# Mutating a minibinder against All4664

The target was the All4664 protein from Cyanophyceae.

Target sequence: MPITHQNLIEMMTYALVLSGNRVITSGATGTNSAAIKGAMRADPNLLTVILPQSLERQPQESRQQLEQVMHLVENPSNDNLSLAEASYLCNKEIVSRCQQLICFAFHDSRTLLQTCGDAEEQRKVVTLFYFD

Starting binder sequence: MTYDERVEEIARLSRESQAALRAFLIRMFREAGIELGERTFNYRPPEDEAGAAPPSAPIIEVSARLRRRSQ

Here is the predicted structure of the unmutated complex.
């Protein structure tokens, strides 16, 4: 059976939440959607999603999933920023709240690699999965 | 290893050892045929805070950015 990055991330977050870990993620599309799906399957109460901007600024494909999230935090005051600036601020907030950061980055994901560096400076445990 | 066995192992390791969990996740991706870059293993322990205890309520942030396909 073929396994994708998304299937593994979903299984990972499902297992993490099932064991009692709290999971925080941003509402970005793609693999964050898989993390949300896995966490929601285990225990929606242990999942928090922090959006870089308002829910209305999110792509329509993401809004359906995000509307089901029990602990959704929006940042509408950042709606006037670029998505890149808002995402950077959102990532800093998430890092400040966690003890461990697990990142999945392609080779050229400079913003996410910067977030990992910031987390290391704050003495967080960082696991980076770097895909070529 | 089956799906259920992987879930149980991740759950157990997440409670016991962050380093062991990381090693297991790395192996899991490799066994699935997913290539990992050299920087995947770049973990820095807090060496200038020797003996520091982790917080009692772990919160794990999961962040991912995959390359977008053009349409």
């Amino acid at each position: 059976m073929p396994i994708t990055h998304q299937n593994l991330i979903e299984m990972m977050t499902y297992a993490l939440v099932l064991s009692g870990n709290r999971v925080i993620t941003s509402g970005a599309t793609g693999t964050n959607s898989a993390a949300i799906k896995g966490a929601m399957r285990a225990d929606p109460n242990l999942l928090t999603v922090i959006l870089p901007q308002s829910l209305e600024r999110q792509p329509q494909e993401s809004r359906q999933q995000l509307e089901q999230v029990m602990h959704l935090v929006e940042n509408p005051s950042n709606d006037n920023l670029s998505l890149a600036e808002a995402s950077y601020l959102c990532n800093k907030e998430i890092v400040s709240r966690c003890q461990q950061l697990i990142c999945f980055a392609f080779h050229d994901s400079r913003t996410l690699l910067q977030t990992c560096g910031d987390a290391e400076e704050q003495r967080k445990v960082v696991t980076l999965f770097y895909f070529d | 290893m089956t799906y259920d066995e992987r879930v149980e192992e991740i759950a157990r390791l997440s409670r016991e050892s962050q380093a062991a969990l990381r090693a297991f996740l790395i192996r899991m991706f490799r066994e699935a045929g997913i290539e990992l870059g050299e920087r995947t293993f770049n973990y820095r322990p807090p060496e200038d805070e020797a003996g520091a205890a982790p917080p009692s309520a772990p919160i794990i942030e999961v962040s991912a950015r995959l390359r977008r396909r053009s349409q």

All structures and effects described here were computed by a model, and none was measured.

## Step 1: Leu21Ser + Ser63Tyr

In the starting binder, the first working design, Leu21 grazed target Leu16 and Gln100, while Ser63 made backbone hydrogen bonds with target Ile102 and Phe104. Grafting Leu21Ser + Ser63Tyr onto it greatly loosened its predicted grip, and both were dropped. The model could not place the mutant reliably. Tyrosine may have crowded the interface, or serine may have destabilized the binder's second helix.

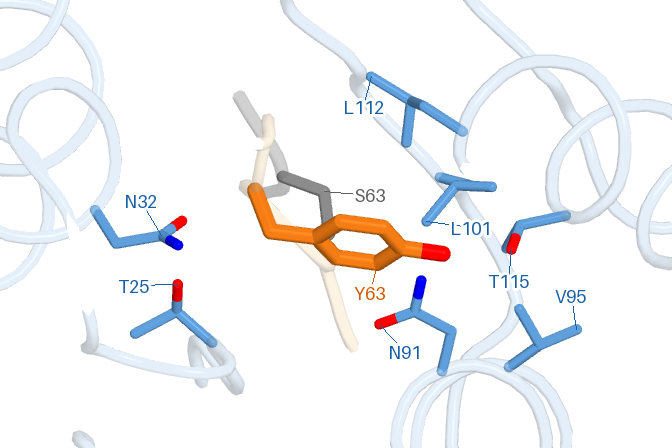
Ser63Tyr near target Asn32, Asn91, Leu101 and Leu112, with the old side chain gray, the new one orange and target residues blue. The close-ups each come from a single predicted structure, whose polar contacts are dashed; the text goes by what most predictions agree on, which may be fewer bonds.

## Step 2: Leu25Ser + Leu36Tyr

Binder Leu25 lay against target Met12 and Phe129, and Leu36 against target Phe131. With Leu25Ser + Leu36Tyr, predicted binding went down sharply, and the pair was discarded. No trustworthy bound arrangement emerged. Serine probably covered this hydrophobic patch poorly, though the bulkier tyrosine could also have contributed.

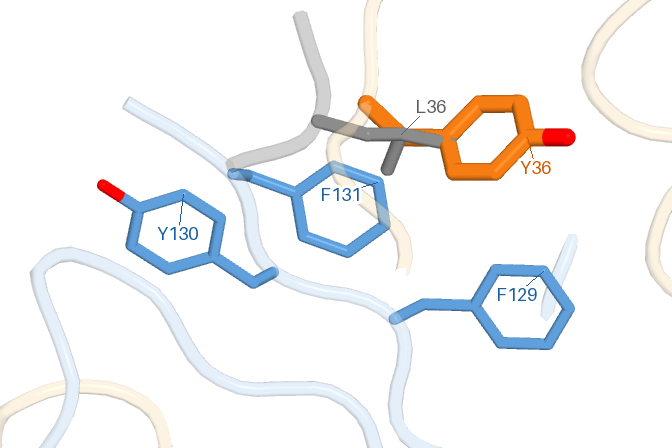
Leu36Tyr beside target Phe129, Tyr130 and Phe131.

## Step 3: Arg6Gln + Ile10Leu + Met28Ser + Asp48Leu

Binder Arg6 touched target Met11, Ile10 touched Ala15 and Leu16, Met28 touched Leu8 and Met11, and Asp48 formed a salt bridge with Arg123. With all four mutated, the binder was predicted to bind about equally well, so the working design stood. Gln6 and Leu10 still rested on the target's helix, Ser28 only brushed target Leu8, and the salt bridge vanished. The lost contacts were perhaps dispensable, or offset by new ones elsewhere.

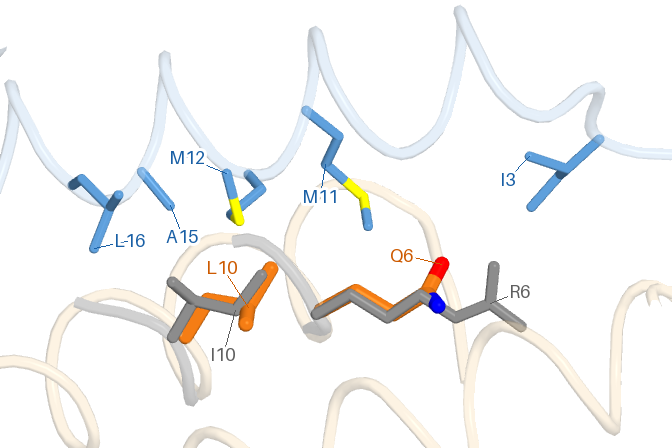
Ile10Leu and Arg6Gln near target Met11, Ala15 and Leu16.

## Step 4: Arg6Tyr + Arg22Met

Binder Arg6 rested on target Met11, and Arg22 on target Thr127. In the model, Arg6Tyr + Arg22Met strongly disfavored complex formation and was rejected. Tyr6 reached target Ile3 as well as Met11, while Met22 had no stable partner. The binder shifted, its Val7 leaving target Met11 and Ala15, so the aromatic ring may have displaced the first helix.

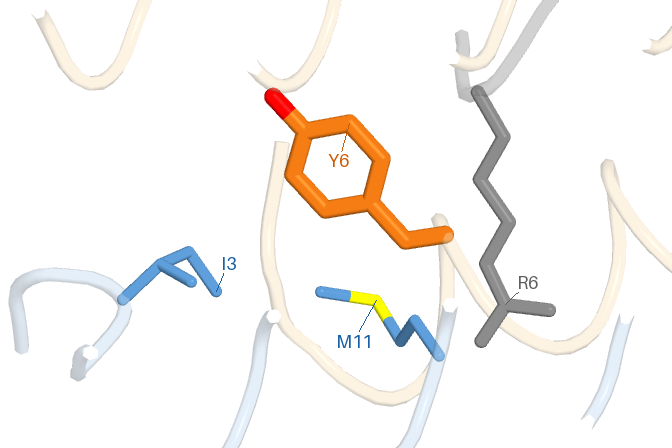
Arg6Tyr near target Ile3 and Met11, with the old binder overlaid on the new pose.

## Step 5: Ala11Ser + Tyr43Gln + Ala57Ile + Ala64Gln

Binder Ala11 skimmed target Ala15 and Ser19, Tyr43 touched Val125, Ala57 skimmed Gln99, and Ala64 contacted Thr31, Asn32 and Phe104. Given these mutations, the model expected essentially unaltered binding, and none was kept. Ser11 and Gln43 hydrogen-bonded to the target backbone, Ile57 met target Gln100, and Gln64 met Phe106. The binder moved and lost contacts with target Arg22 and Ile24, possibly cancelling the gains.

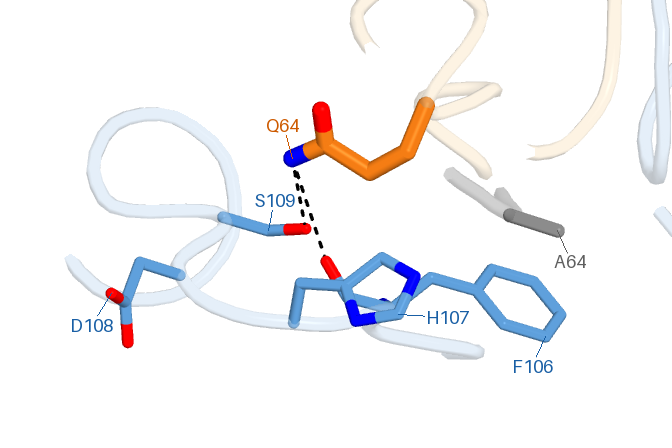
Ala64Gln near target Phe106, His107, Asp108 and Ser109, with the old binder overlaid on the new pose.

## Step 6: Arg15Thr + Tyr43Phe + Ala64Arg + Leu66Arg

Binder Arg15 lightly touched target Ser19, as Leu66 did His5 and Phe106, while Tyr43 and Ala64 had the partners just described. When these mutations were introduced, predicted binding stayed about the same, and the working design was retained. In a shifted pose, Thr15 grazed target Ser19, Arg64 grazed Asn21, and Phe43 and Arg66 made no lasting contact. The contacts did not explain why these losses cost so little.

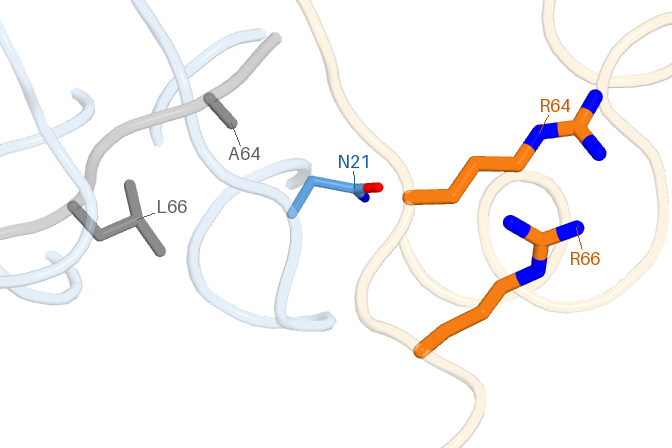
Ala64Arg and Leu66Arg with target Asn21, the old binder overlaid on the new pose.

## Step 7: Val7Thr + Ile34Val + Phe41Pro + Glu61Arg

Binder Val7 sat on target Met11, Tyr14 and Ala15, Ile34 sat on His5 and Phe131, and Phe41 had no regular partner. Glu61 lay against target Ile94, Cys98 and Leu101, pairing its backbone with Gln100 and Ile102. Grafting on these mutations loosened the predicted grip, so they were abandoned. Thr7 lost target Met11, Val34 added Phe129, and Pro41 stayed unengaged. Arg61 lost the backbone pairing, suggesting that a long, charged side chain fitted poorly there.

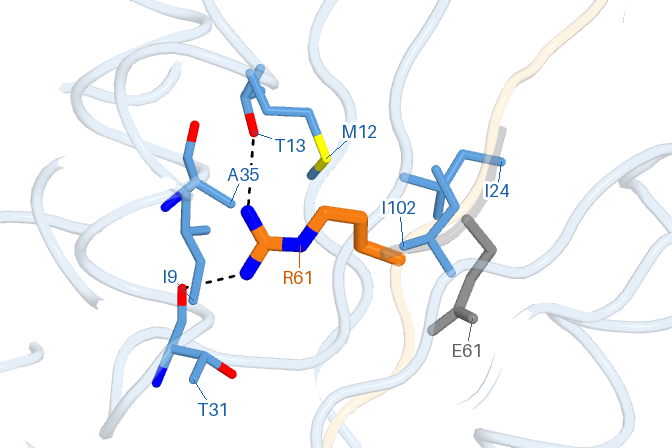
Glu61Arg near target Met12, Ile24, Thr31 and Ile102.

## Step 8: Pro58Ile + Glu61Gln

Binder Pro58 made a backbone hydrogen bond with target Arg22, while Glu61 held its place beside target Leu101. With Pro58Ile + Glu61Gln, predicted binding went up, and this became the working design.

The binder's second strand slid by two residues. Ile58 took over Ile60's seat against target Leu16, Asn21, Gln100 and Ile102, pairing its backbone with Arg22 and Ile24. Gln61 paired with target Ile102 and Phe104 and hydrogen-bonded to Thr25, Ser26, Asn32 and Asn91. Replacing proline plausibly helped by freeing a backbone NH, while a neutral amide suited the polar pocket, but neither mutation was tested alone.

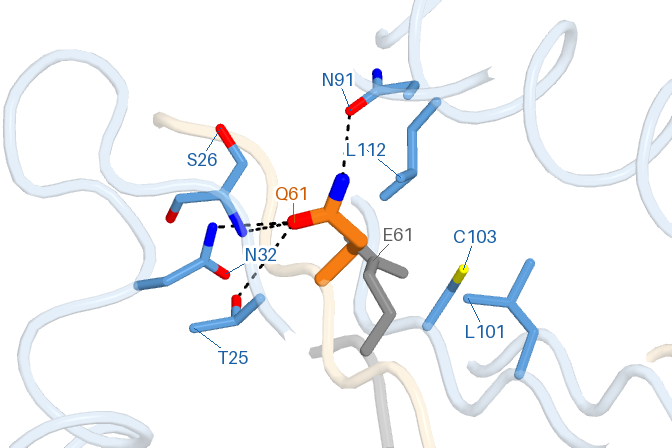
Glu61Gln among target Thr25, Ser26, Asn32 and Asn91, with the old binder overlaid on the new pose.

## Step 9: Ala11Thr + Met28Phe + Phe41Ile + Ala57Met

Binder Ala11 now touched target Ser19, Met28 touched Leu8 and Met11, Phe41 touched Cys116, Glu120, Val126 and Leu128, and Ala57 touched Ile24 and Cys98. Carrying these mutations, the binder was predicted to bind far worse, and they were discarded. Thr11 and Met57 added contacts and Phe28 kept its partners, but Ile41 packed only against target Glu120. Binder Val7 and Phe29 also lost target Met11 and Phe131, respectively, so the added bulk may have unsettled the helices.

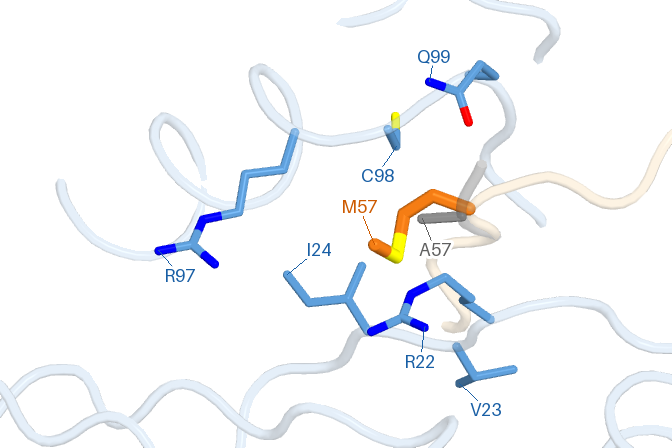
Ala57Met near target Arg22, Ile24, Cys98 and Gln99.

## Step 10: Gln18Phe + Leu21Gln

Binder Gln18 hydrogen-bonded to target Gln100, and Leu21 grazed target Leu16. Gln18Phe + Leu21Gln was predicted to disfavor complex formation and was not kept. Phe18 traded the hydrogen bond for contact with target Val125, and Gln21 leaned on Leu16. Binder Leu25 and Phe29 lost target Phe129 and Phe131, respectively, perhaps because a polar residue at 21 disturbed their helix.

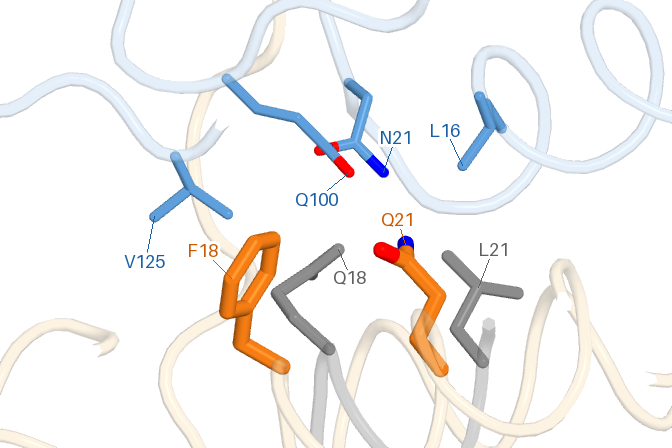
Gln18Phe and Leu21Gln near target Leu16, Asn21, Gln100 and Val125.

## Step 11: Phe41Lys + Gln61Met

Binder Phe41 covered the patch around target Glu120 and Leu128, and Gln61 filled the polar pocket at target Asn32. Given Phe41Lys + Gln61Met, the model expected little change in binding, and the working design stood. Lys41 formed a salt bridge with target Glu120. Met61 kept the backbone pairing but exchanged side-chain hydrogen bonds for packing against target Asn91, Leu101 and Leu112. A gain at one site may have balanced a loss at the other.

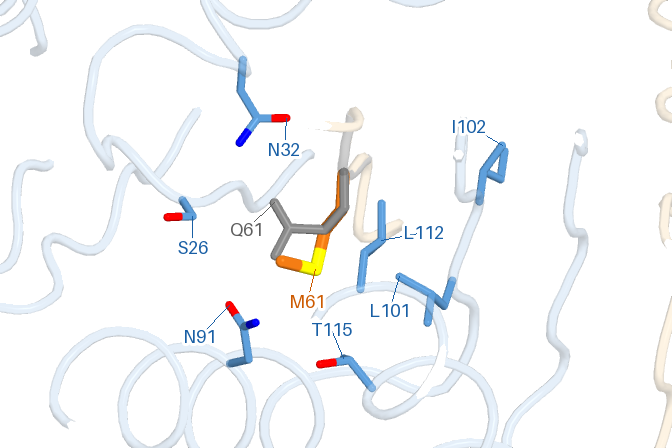
Gln61Met among target Asn32, Asn91, Leu101 and Leu112.

## Step 12: Phe41Lys + Ile59Ala

Binder Phe41 again started beside target Glu120, while Ile59 lay against target Ile94, Val95, Cys98 and Leu101. When Phe41Lys + Ile59Ala was introduced, predicted binding improved, giving a new working design. Lys41 again formed the salt bridge and paired its backbone with target Leu128. Ala59 kept target Cys98, Leu101 and its backbone bonds, suggesting that bulk was unnecessary there. The difference from step 11 could have come from retaining Gln61, shrinking residue 59, or both.

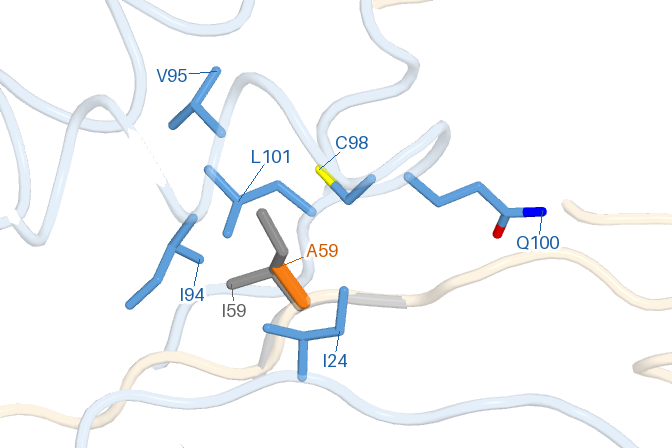
Ile59Ala near target Ile94, Val95, Cys98 and Leu101.

## Step 13: Val7Thr + Ile34Thr

Binder Val7 rested on target Met11, Tyr14 and Ala15, and Ile34 on target His5 and Phe131. Grafting Val7Thr + Ile34Thr onto the working design greatly loosened its predicted grip, and both were rejected. Thr7 lost target Met11, as in step 7, while Thr34 kept its partners and added a hydrogen bond to His5. Placing hydroxyl groups against largely nonpolar surfaces probably cost more than that bond returned.

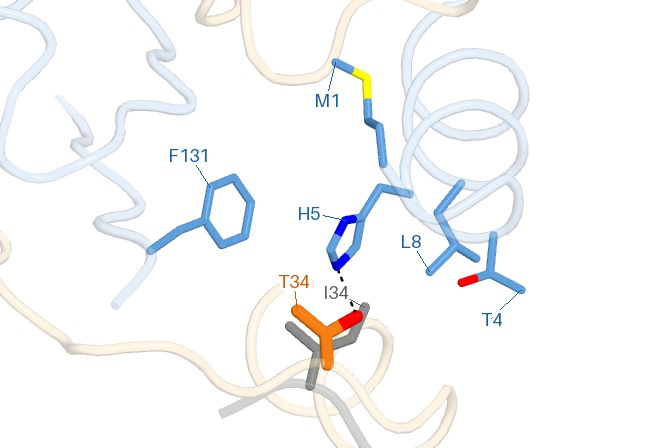
Ile34Thr near target Thr4, His5, Leu8 and Phe131.

## Step 14: Arg22Asn + Gly37Glu + Pro46Ala + Ser63Asp

Binder Arg22 touched target Thr127, Gly37 paired with Tyr130, Pro46 had no consistent partner, and Ser63 contacted Phe104, Phe106 and Ser109. With these mutations, predicted binding went up, and all four entered the working design. Asn22 hydrogen-bonded to target Thr127 and touched Phe129, while Glu37 added a hydrogen bond to His107 and packing on Tyr130. Ala46 stayed free, and Asp63 kept serine's contacts. Binder residues 38 to 40 also gained contacts along the target strand, so closer strand pairing may have contributed.

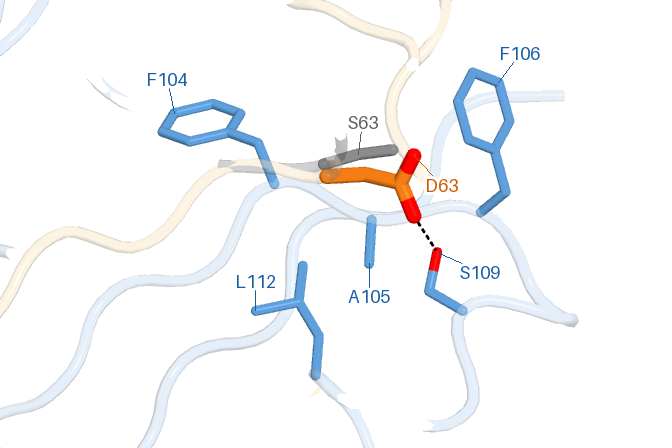
Ser63Asp beside target Phe104, Phe106 and Ser109.

## Step 15: Arg6Met + Ser14Gln + Leu21Glu + Ser70Asp

Binder Arg6 touched target Met11, Ser14 hydrogen-bonded to Ser19 and Asn21, Leu21 grazed Leu16, and Ser70 was unengaged. With these mutations, the binder was predicted to bind worse, and they were dropped. Met6 and Glu21 kept the same partners, Gln14 lost target Ser19, and Asp70 gained hydrogen bonds to target His5 and Gln6. Binder Val7, Ile10 and Ala11 all lost contacts, which may have outweighed the gain at the tail.

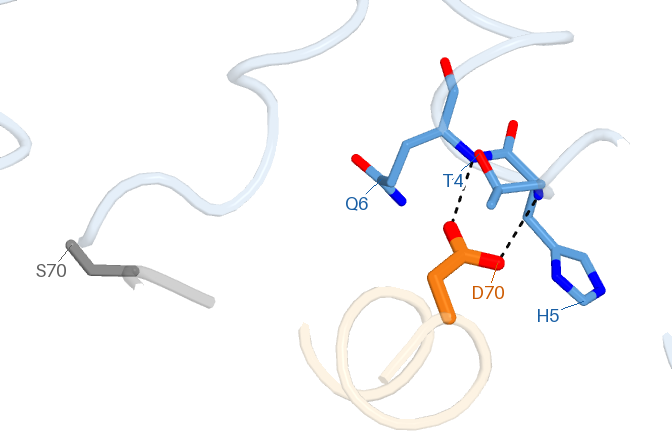
Ser70Asp near target Thr4, His5 and Gln6, with the old binder overlaid on the new pose.

## Step 16: Met28Phe + Arg39Tyr

Binder Met28 lay on target Leu8 and Met11, while Arg39 both packed against target Leu128 and paired with its backbone. In the model, Met28Phe + Arg39Tyr disfavored complex formation, so the working design stood. Phe28 kept its partners, and Tyr39 kept only the backbone pairing. The lost packing may have mattered, as may the rigid ring at 28, also present in step 9.

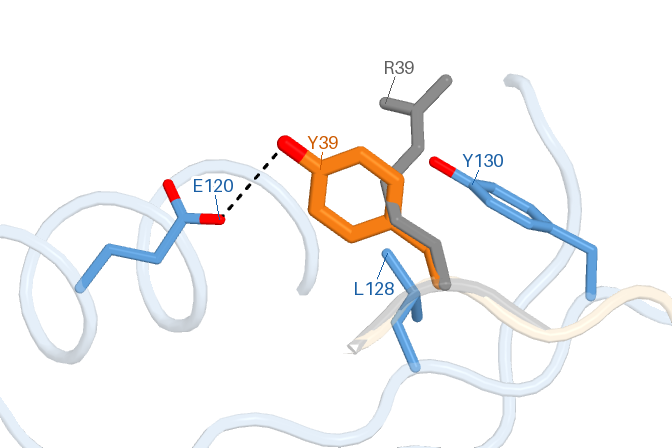
Arg39Tyr near target Glu120, Leu128 and Tyr130.

## The final design

The best design came from step 14 and carried Arg22Asn + Gly37Glu + Phe41Lys + Pro46Ala + Pro58Ile + Ile59Ala + Glu61Gln + Ser63Asp. It was predicted to bind far better than the starting binder, with a confidently modelled interface.

Final binder sequence: MTYDERVEEIARLSRESQAALNAFLIRMFREAGIELEERTKNYRPAEDEAGAAPPSAIAIQVDARLRRRSQ

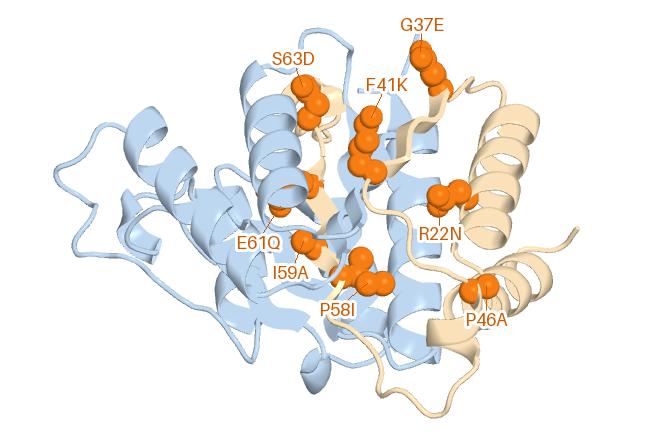
The whole final complex, with the target pale blue, the binder pale orange and the side chains that differ from the start shown as orange spheres.

## What the target wanted

The predictions favored two binder strands paired with the target's backbone. Residues 57 to 63 ran between target Arg22 to Ile24 and Gln99 to Phe104, with hydrophobic Ile58 and Ile60, small Ala59, and neutral, polar Gln61. Residues 37 to 41 followed target Val126 to Tyr130, with Glu37 reaching target His107 and Lys41 beside Glu120. Nearby, binder Asn22 offered a hydrogen bond to target Thr127.

The model also favored nonpolar side chains at binder positions 7, 10, 25, 29, 34 and 36, covering the target helix around Met11 and the patch at Phe129 and Phe131.

It disfavored designs with polar replacements for binder Val7, Leu21, Leu25 or Ile34, aromatic rings at 6, 28 or 63, or arginine at 61. Because mutations always came in groups, these warnings remained inferences. Extra contacts at the edges did not rescue the predicted binding of designs whose helices lost their packing.